User: The target is an Hpt domain-containing protein from Desulfocurvus, possibly just one domain of it, and the binder is a nanobody.

Target sequence: MPHDQPPVLDLESTMNRLKGDRDFLLTLFRVYIDDLPSKLEALEEAAANLELEGLLRTAHSLKGASATIGAPAMREAAERVEAAARRGELDQAVAAIPALRAQALELARLLHEETHKG

Starting nanobody: QVQLVESGGGLVQPGGSLRLSCAASGFTPLIGAMAWFRQAPGKEREGVSWLGSASGKTTYVDSVKDRFTISRHNANNTVYLQMNMLKPEDTAIYYCAAQLLYVGSRAAEAFDYWGQGTQVTVSS

Backbone model:
Amino acid sequence: MPHDQPPVLDLESTMNRLKGDRDFLLTLFRVYIDDLPSKLEALEEAAANLELEGLLRTAHSLKGASATIGAPAMREAAERVEAAARRGELDQAVAAIPALRAQALELARLLHEETHKG
Amino acid sequence: QVQLVESGGGLVQPGGSLRLSCAASGFTPLIGAMAWFRQAPGKEREGVSWLGSASGKTTYVDSVKDRFTISRHNANNTVYLQMNMLKPEDTAIYYCAAQLLYVGSRAAEAFDYWGQGTQVTVSS
């Protein structure tokens, strides 16, 4: 029932796209994890400074990165911020950030587990 | 999943200096900010200094400006607090704290992980 919530990490779909190249997949995961703190800082600073363009740009970047690694829940969380920012709805964009951060933490935990699988 | 261990506390005379260290281990790539807090006897815990992990931006409570310096050694995820010109009112337990993924708040409630604290006593 794909009806309620997108998965945090769709590992099978991503591995299929990468033709089973697990080393490359793990490299993408590490890059994604390493980039998260700067992206979240940029997003929160744009929110604090009431900068719609910064919210839009950063949310768009997170959406694309999440799609690349097969993280649909995070992609949707980023899309909510992006869509509100694109409509000029600053309050709605800012209000969506806590949920995005929560998704990022959950995703990062799973990615970390995958890179340290043993 | 992040562990913080402080060191460097001790007894020092007024006007002296101490350097506190906070070593972070575990899942450290997600740390968005680190900070030092302190709690004096009978008082509430207060923020002392903050460091943004990505930006390197530093902030200080007014009472320690120009006397305390927060810094970071990137290679080993260690944050330092250089405390100069120490006064008796700086006597407190000093805590290192880490915020996973930056939230923009300096309040203690916004910090997810805490060390056990290190005692700094400034006394003649």

What is the site like?

Model: It is a helical surface, with hydrophobic I33, L36, P37, L40, A104, L105 and A108 beside acidic E41, E44 and E45 and basic R101. Numbering is sequential along each chain, not an antibody scheme. All structures and outcomes here are computed, not measured.

User: What happens with P to L at position 29, I to W at 31 and A to R at 54?

Model: This mutant is predicted to be strongly deleterious. Binder P29 and I31 in CDR1 only graze the target around P37, while A54 in CDR2 rests against target S38. The larger replacements may crowd the helix, but no reliable pose emerges to show it.

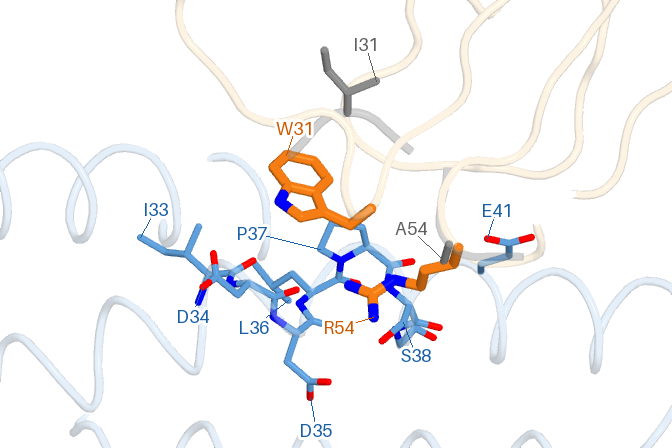
A to R at 54 and I to W at 31, overlaid on the earlier pose near target P37 and S38, with old side chains gray, new ones orange and target residues blue. The close-ups each come from a single predicted structure, whose polar contacts are dashed; the text follows the consensus of the predictions, so the two can differ.

User: And F to R at 27, S to T at 55 and Y to G at 102?

Model: The prediction is strongly deleterious, with no dependable pose. At the start, binder F27 lies against target I33, A108 and H112, S55 hydrogen-bonds to target E41, and Y102 in CDR3 covers target E41 and E44. Removing both rings plausibly sacrifices much packing.

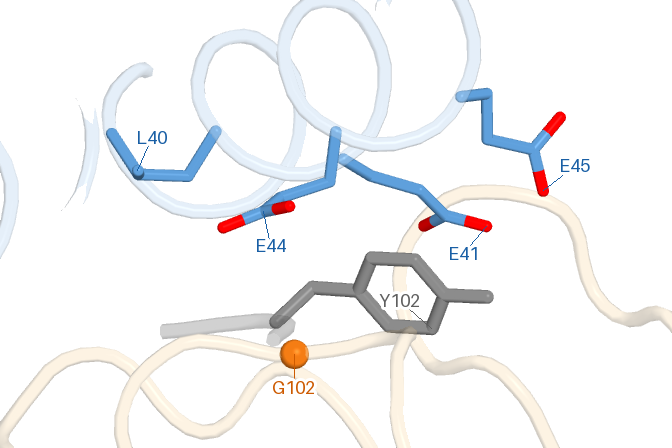
Y to G at 102, overlaid on the earlier pose near target E41 and E44.

User: What about F to Y at 27, P to R at 29 and Y to L at 102?

Model: Together they are predicted to be strongly deleterious. Tyrosine keeps the ring at 27, but leucine cannot offer the same flat face to target E41 and E44. Without a settled pose, the cause stays open.

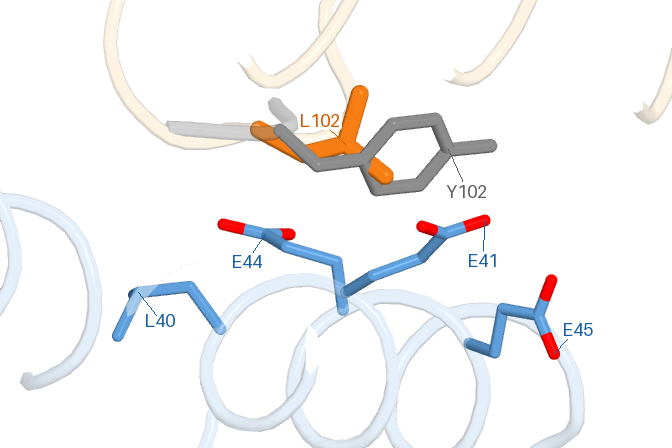
Y to L at 102, near target L40, E41 and E44.

User: Suppose P to F at 29, L to F at 101 and Y to V at 102?

Model: That is predicted to be severely deleterious, leaving the placement uncertain. Binder L101 nestles among target L36, P37, L40, R101, A104 and L105, and a rigid ring may not fit there.

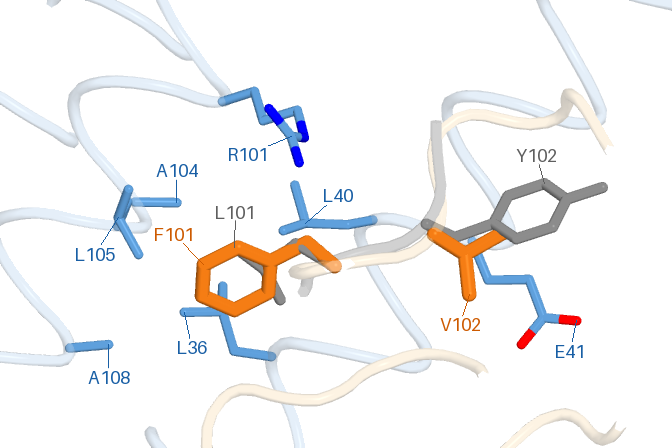
L to F at 101 and Y to V at 102, near target L40, R101 and L105.

User: How about F to L at 27, L to I at 100, Y to N at 102 and D to Q at 112?

Model: The set is predicted to be strongly deleterious, with no trustworthy pose. Binder L100 touches target L105 and makes a backbone hydrogen bond to target R101, which also pairs with binder D112. Uncharged glutamine cannot keep that salt bridge, though two rings disappear as well.

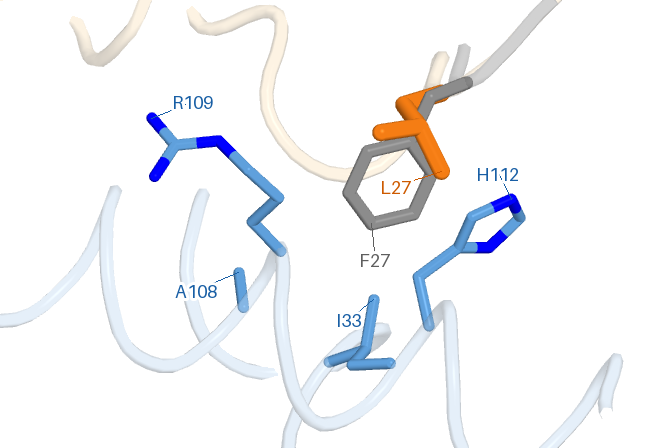
F to L at 27, overlaid on the earlier pose near target I33, A108 and H112.

User: And G to N at 32, S to Y at 53 and L to W at 101?

Model: A strongly deleterious effect is predicted. Binder G32 and S53 only brush target E41, whereas L101 is closely surrounded. All three grow, so crowding is plausible, although no clear pose confirms it.

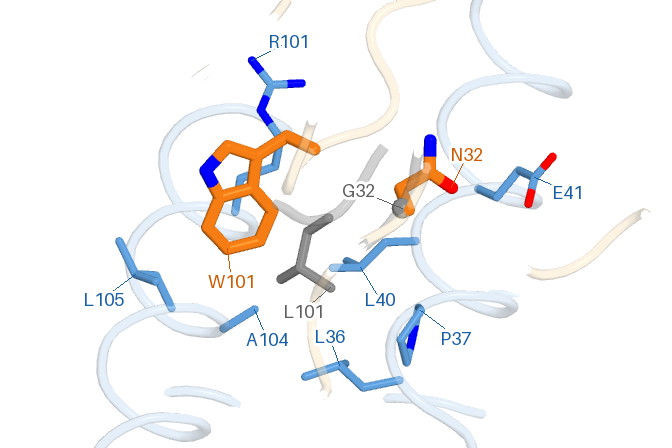
L to W at 101 and G to N at 32, near target L40, E41 and L105.

User: What of F to M at 27, L to W at 30, G to K at 32 and Y to V at 102?

Model: This mutant is predicted to be highly deleterious and finds no convincing pose. Binder L30 rests on target A108, where tryptophan may be too bulky, and the rings at 27 and 102 are lost too.

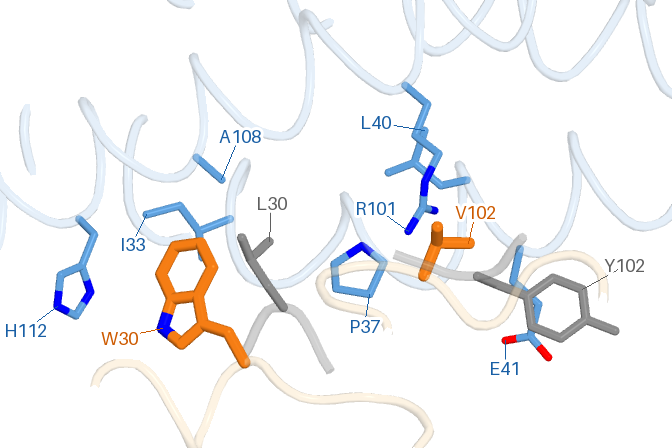
L to W at 30 and Y to V at 102, near target A108 and E41.

User: What about G to R at 52, L to V at 101 and V to R at 103?

Model: This is predicted to be beneficial and becomes the running best. Binder G52 has no steady contact, but R52 forms salt bridges with target E41 and E45, and binder A54 gains packing on target P37 and E41. These gains seem to outweigh the costs. The smaller V101 reaches only target R101 and L105, and binder R103, touching target R101 as valine does, brings like charges together. Binder F27 loses target I33, and the L100 hydrogen bond and D112 salt bridge to target R101 disappear.

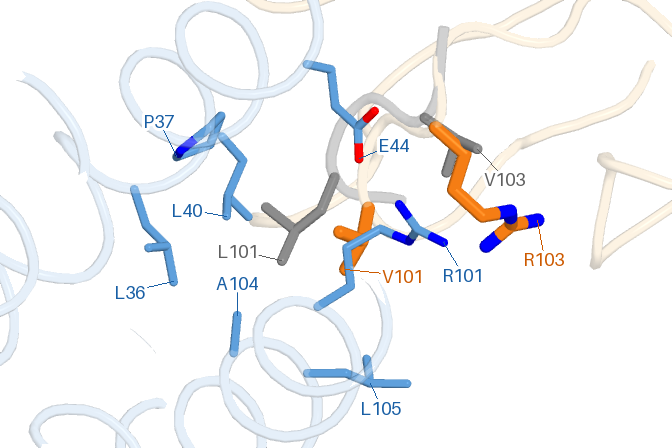
L to V at 101 and V to R at 103, near target L40, R101 and L105.

User: From there, L to I at 30, A to S at 54, Y to L at 102 and R to H at 103?

Model: The outcome is predicted to be strongly deleterious, without a reliable pose. In the running best, binder L30 contacts target L36, P37 and A108, while A54 and Y102 both meet target E41. Disturbing these may outweigh any relief of repulsion at 103.

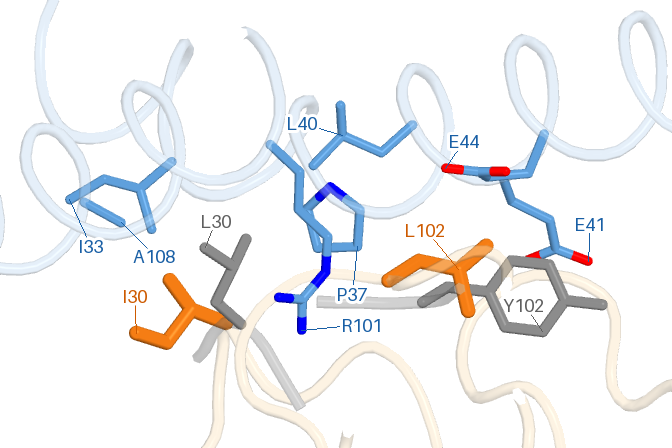
L to I at 30 and Y to L at 102, near target P37, E41 and A108.

User: And F to G at 27, S to D at 55 and R to Y at 103?

Model: These are predicted to be severely deleterious, with the pose unresolved. Glycine removes the ring lying on target A108, R109 and H112. Aspartate replaces a hydrogen-bond donor with a negative charge that probably repels target E41.

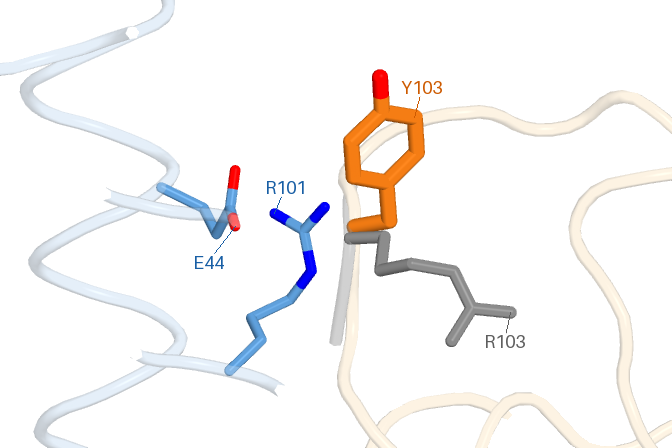
R to Y at 103, overlaid on the earlier pose near target E44 and R101.

User: What about R to K at 52, L to I at 100, V to T at 101 and R to K at 103?

Model: The combination is predicted to be beneficial, making it the running best. Binder K52 keeps the salt bridge to target E45 but only packs against E41. Binder I100 still touches target L105, while T101 trades that residue for target L40. Binder K103 contacts target R101 without the close approach of charges, and Y102 gains a hydrogen bond to target E45. Those last two effects may help, but no substitution is isolated.

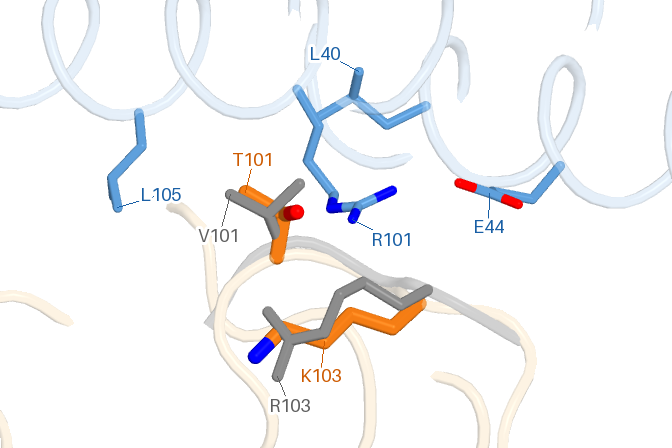
V to T at 101 and R to K at 103, near target L40 and R101.

User: And S to T at 55, Y to H at 102 and K to Y at 103?

Model: This mutant is predicted to be strongly deleterious and lacks a dependable pose. Histidine may be too short to reproduce tyrosine's bond to target E45, and threonine's extra methyl could disturb the bonds to target E41.

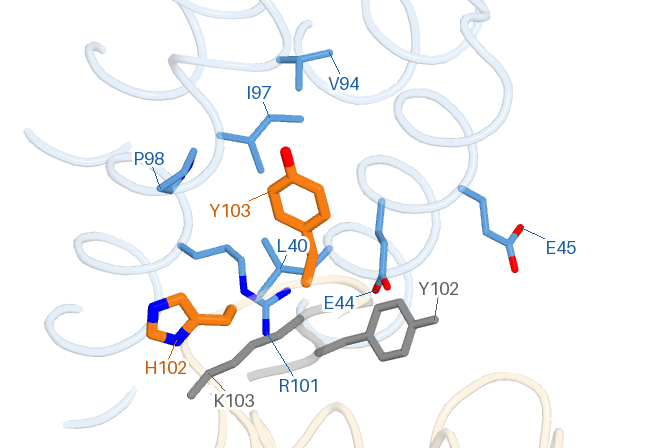
K to Y at 103 and Y to H at 102, near target E44, E45 and R101.

User: How about Q to R at 99, T to V at 101 and K to R at 103?

Model: The prediction is sharply deleterious, with no settled pose. Binder V101 and R103 both occur in an earlier running best, so suspicion falls on R99, though the background differs. Binder Q99 has no steady target contact, so the contacts offer no explanation.

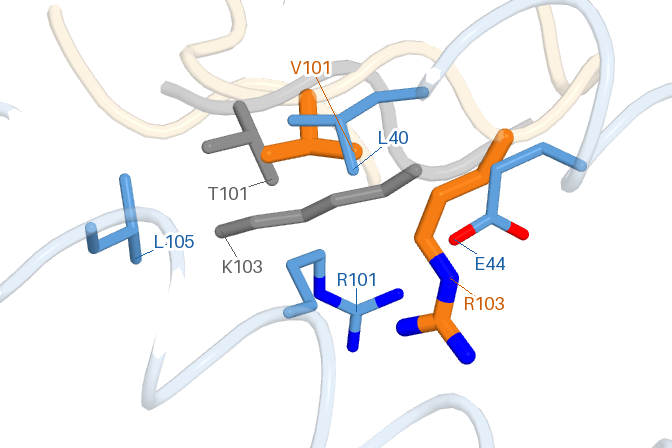
T to V at 101 and K to R at 103, near target L40 and R101.

User: What of F to I at 27, L to I at 30, S to I at 53 and A to R at 54?

Model: They are predicted to be strongly deleterious, leaving the placement unclear. Binder F27 and L30 flank target A108, and S53 grazes target E41. Binder A54 sits against target P37, S38 and E41, with a backbone hydrogen bond to the last, so arginine may lack room.

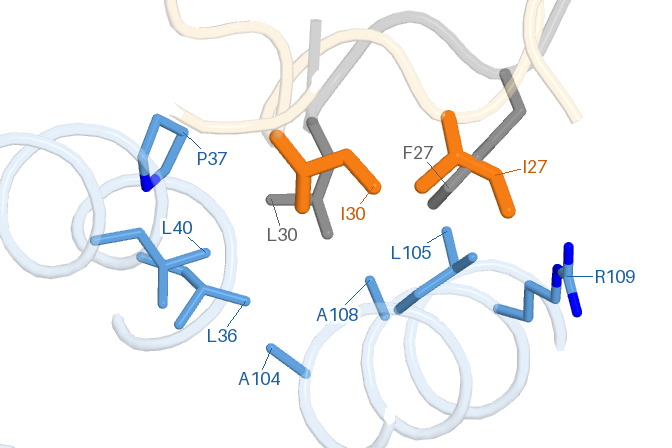
L to I at 30 and F to I at 27, near target L36, L105 and A108.

User: And L to I at 30, I to L at 100 and T to L at 101?

Model: This mutant is predicted to be beneficial and takes over as the running best. Binder L101 reaches target L36, P37, L40, A104 and L105, which plausibly suit leucine better than short, polar threonine. The backbones of binder L100 and L101 hydrogen-bond to target R101, the D112 salt bridge returns, and F27 regains target I33 while leaving R109.

There are costs. Binder I30 keeps only target A108, whereas leucine also reaches L36, P37 and L105. Binder A54 loses target P37, Y102 loses its bond to target E45, and K103's charge lies close to target R101.

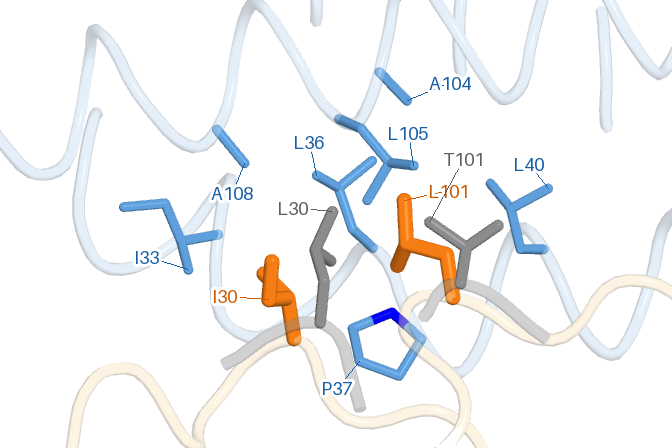
T to L at 101 and L to I at 30, near target L36, L40 and A108.

User: What about F to P at 27, A to L at 54, L to F at 100 and K to R at 103?

Model: A strongly deleterious result is predicted, with no credible pose. Proline removes the ring spanning target I33, A108 and H112, while larger residues at 54 and 100 may crowd target S38 and L105.

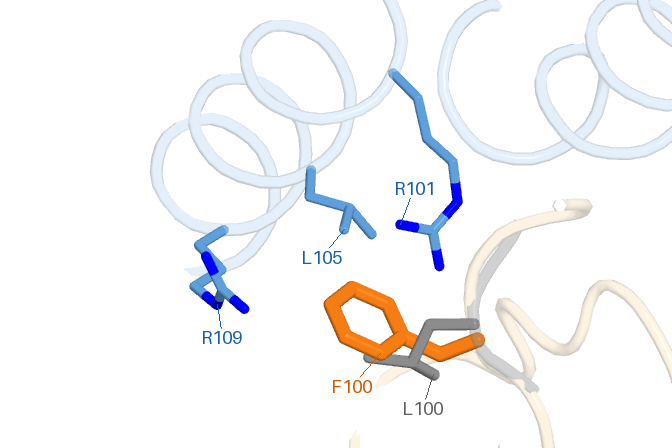
L to F at 100, overlaid on the earlier pose near target R101 and L105.

User: And F to M at 27, L to Y at 100 and L to Y at 101?

Model: This is predicted to be severely deleterious, and the pose is uncertain. Two tyrosines may be too bulky where the leucines meet target L105 and R101, though the change at 27 could also contribute.

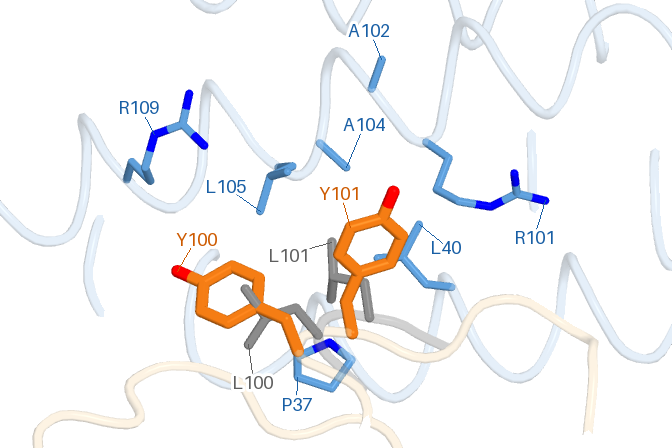
L to Y at both 100 and 101, near target L40, R101 and L105.

User: How about P to R at 29, S to Y at 55, L to N at 100 and Y to E at 102?

Model: These are predicted to be strongly deleterious, with no reliable pose. Glutamate at 102 would face acidic target E41 and E44, asparagine suits target L105 poorly, and tyrosine at 55 probably cannot reproduce serine's bonds to target E41.

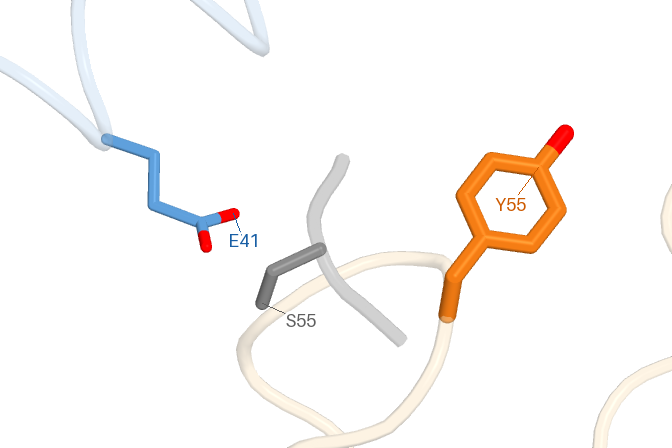
S to Y at 55, overlaid on the earlier pose near target E41.

User: Which design is best overall?

Model: It is the one carrying L to I at 30, G to K at 52 and V to K at 103 relative to the start. It is predicted to be far better, with a confidently modelled interface.

Final nanobody: QVQLVESGGGLVQPGGSLRLSCAASGFTPIIGAMAWFRQAPGKEREGVSWLKSASGKTTYVDSVKDRFTISRHNANNTVYLQMNMLKPEDTAIYYCAAQLLYKGSRAAEAFDYWGQGTQVTVSS

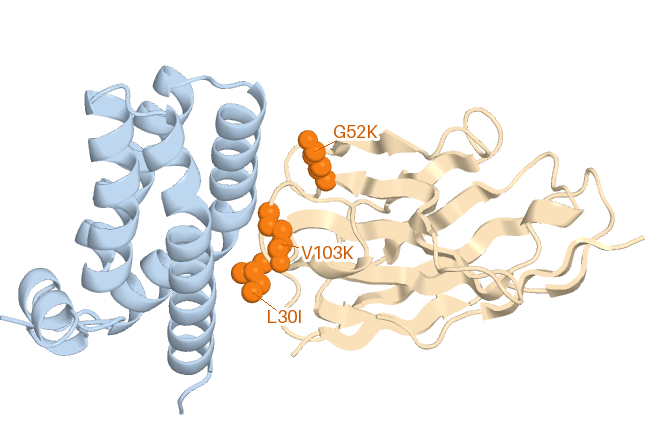
The final complex, with the target pale blue, the binder pale orange and side chains that differ from the start as orange spheres.

User: What does this target want from a binder?

Model: The predictions favor leucines at binder 100 and 101, packing on the hydrophobic patch around target L105 while their backbones and binder D112 hold target R101. They also favor a positive side chain at binder 52 reaching target E45, with small A54 and hydrogen-bonding S55 beside target E41. Binder F27 and Y102 cover either side of the site, and every mutant replacing either fares badly. Binder 30 accepts leucine or isoleucine, and 103 tolerates lysine despite the nearby positive charge.

The predictions disfavor aromatic rings at binder 100 and 101, bulk at 54, and negative charges facing the target's glutamates. Since substitutions always come in groups, each preference is an inference.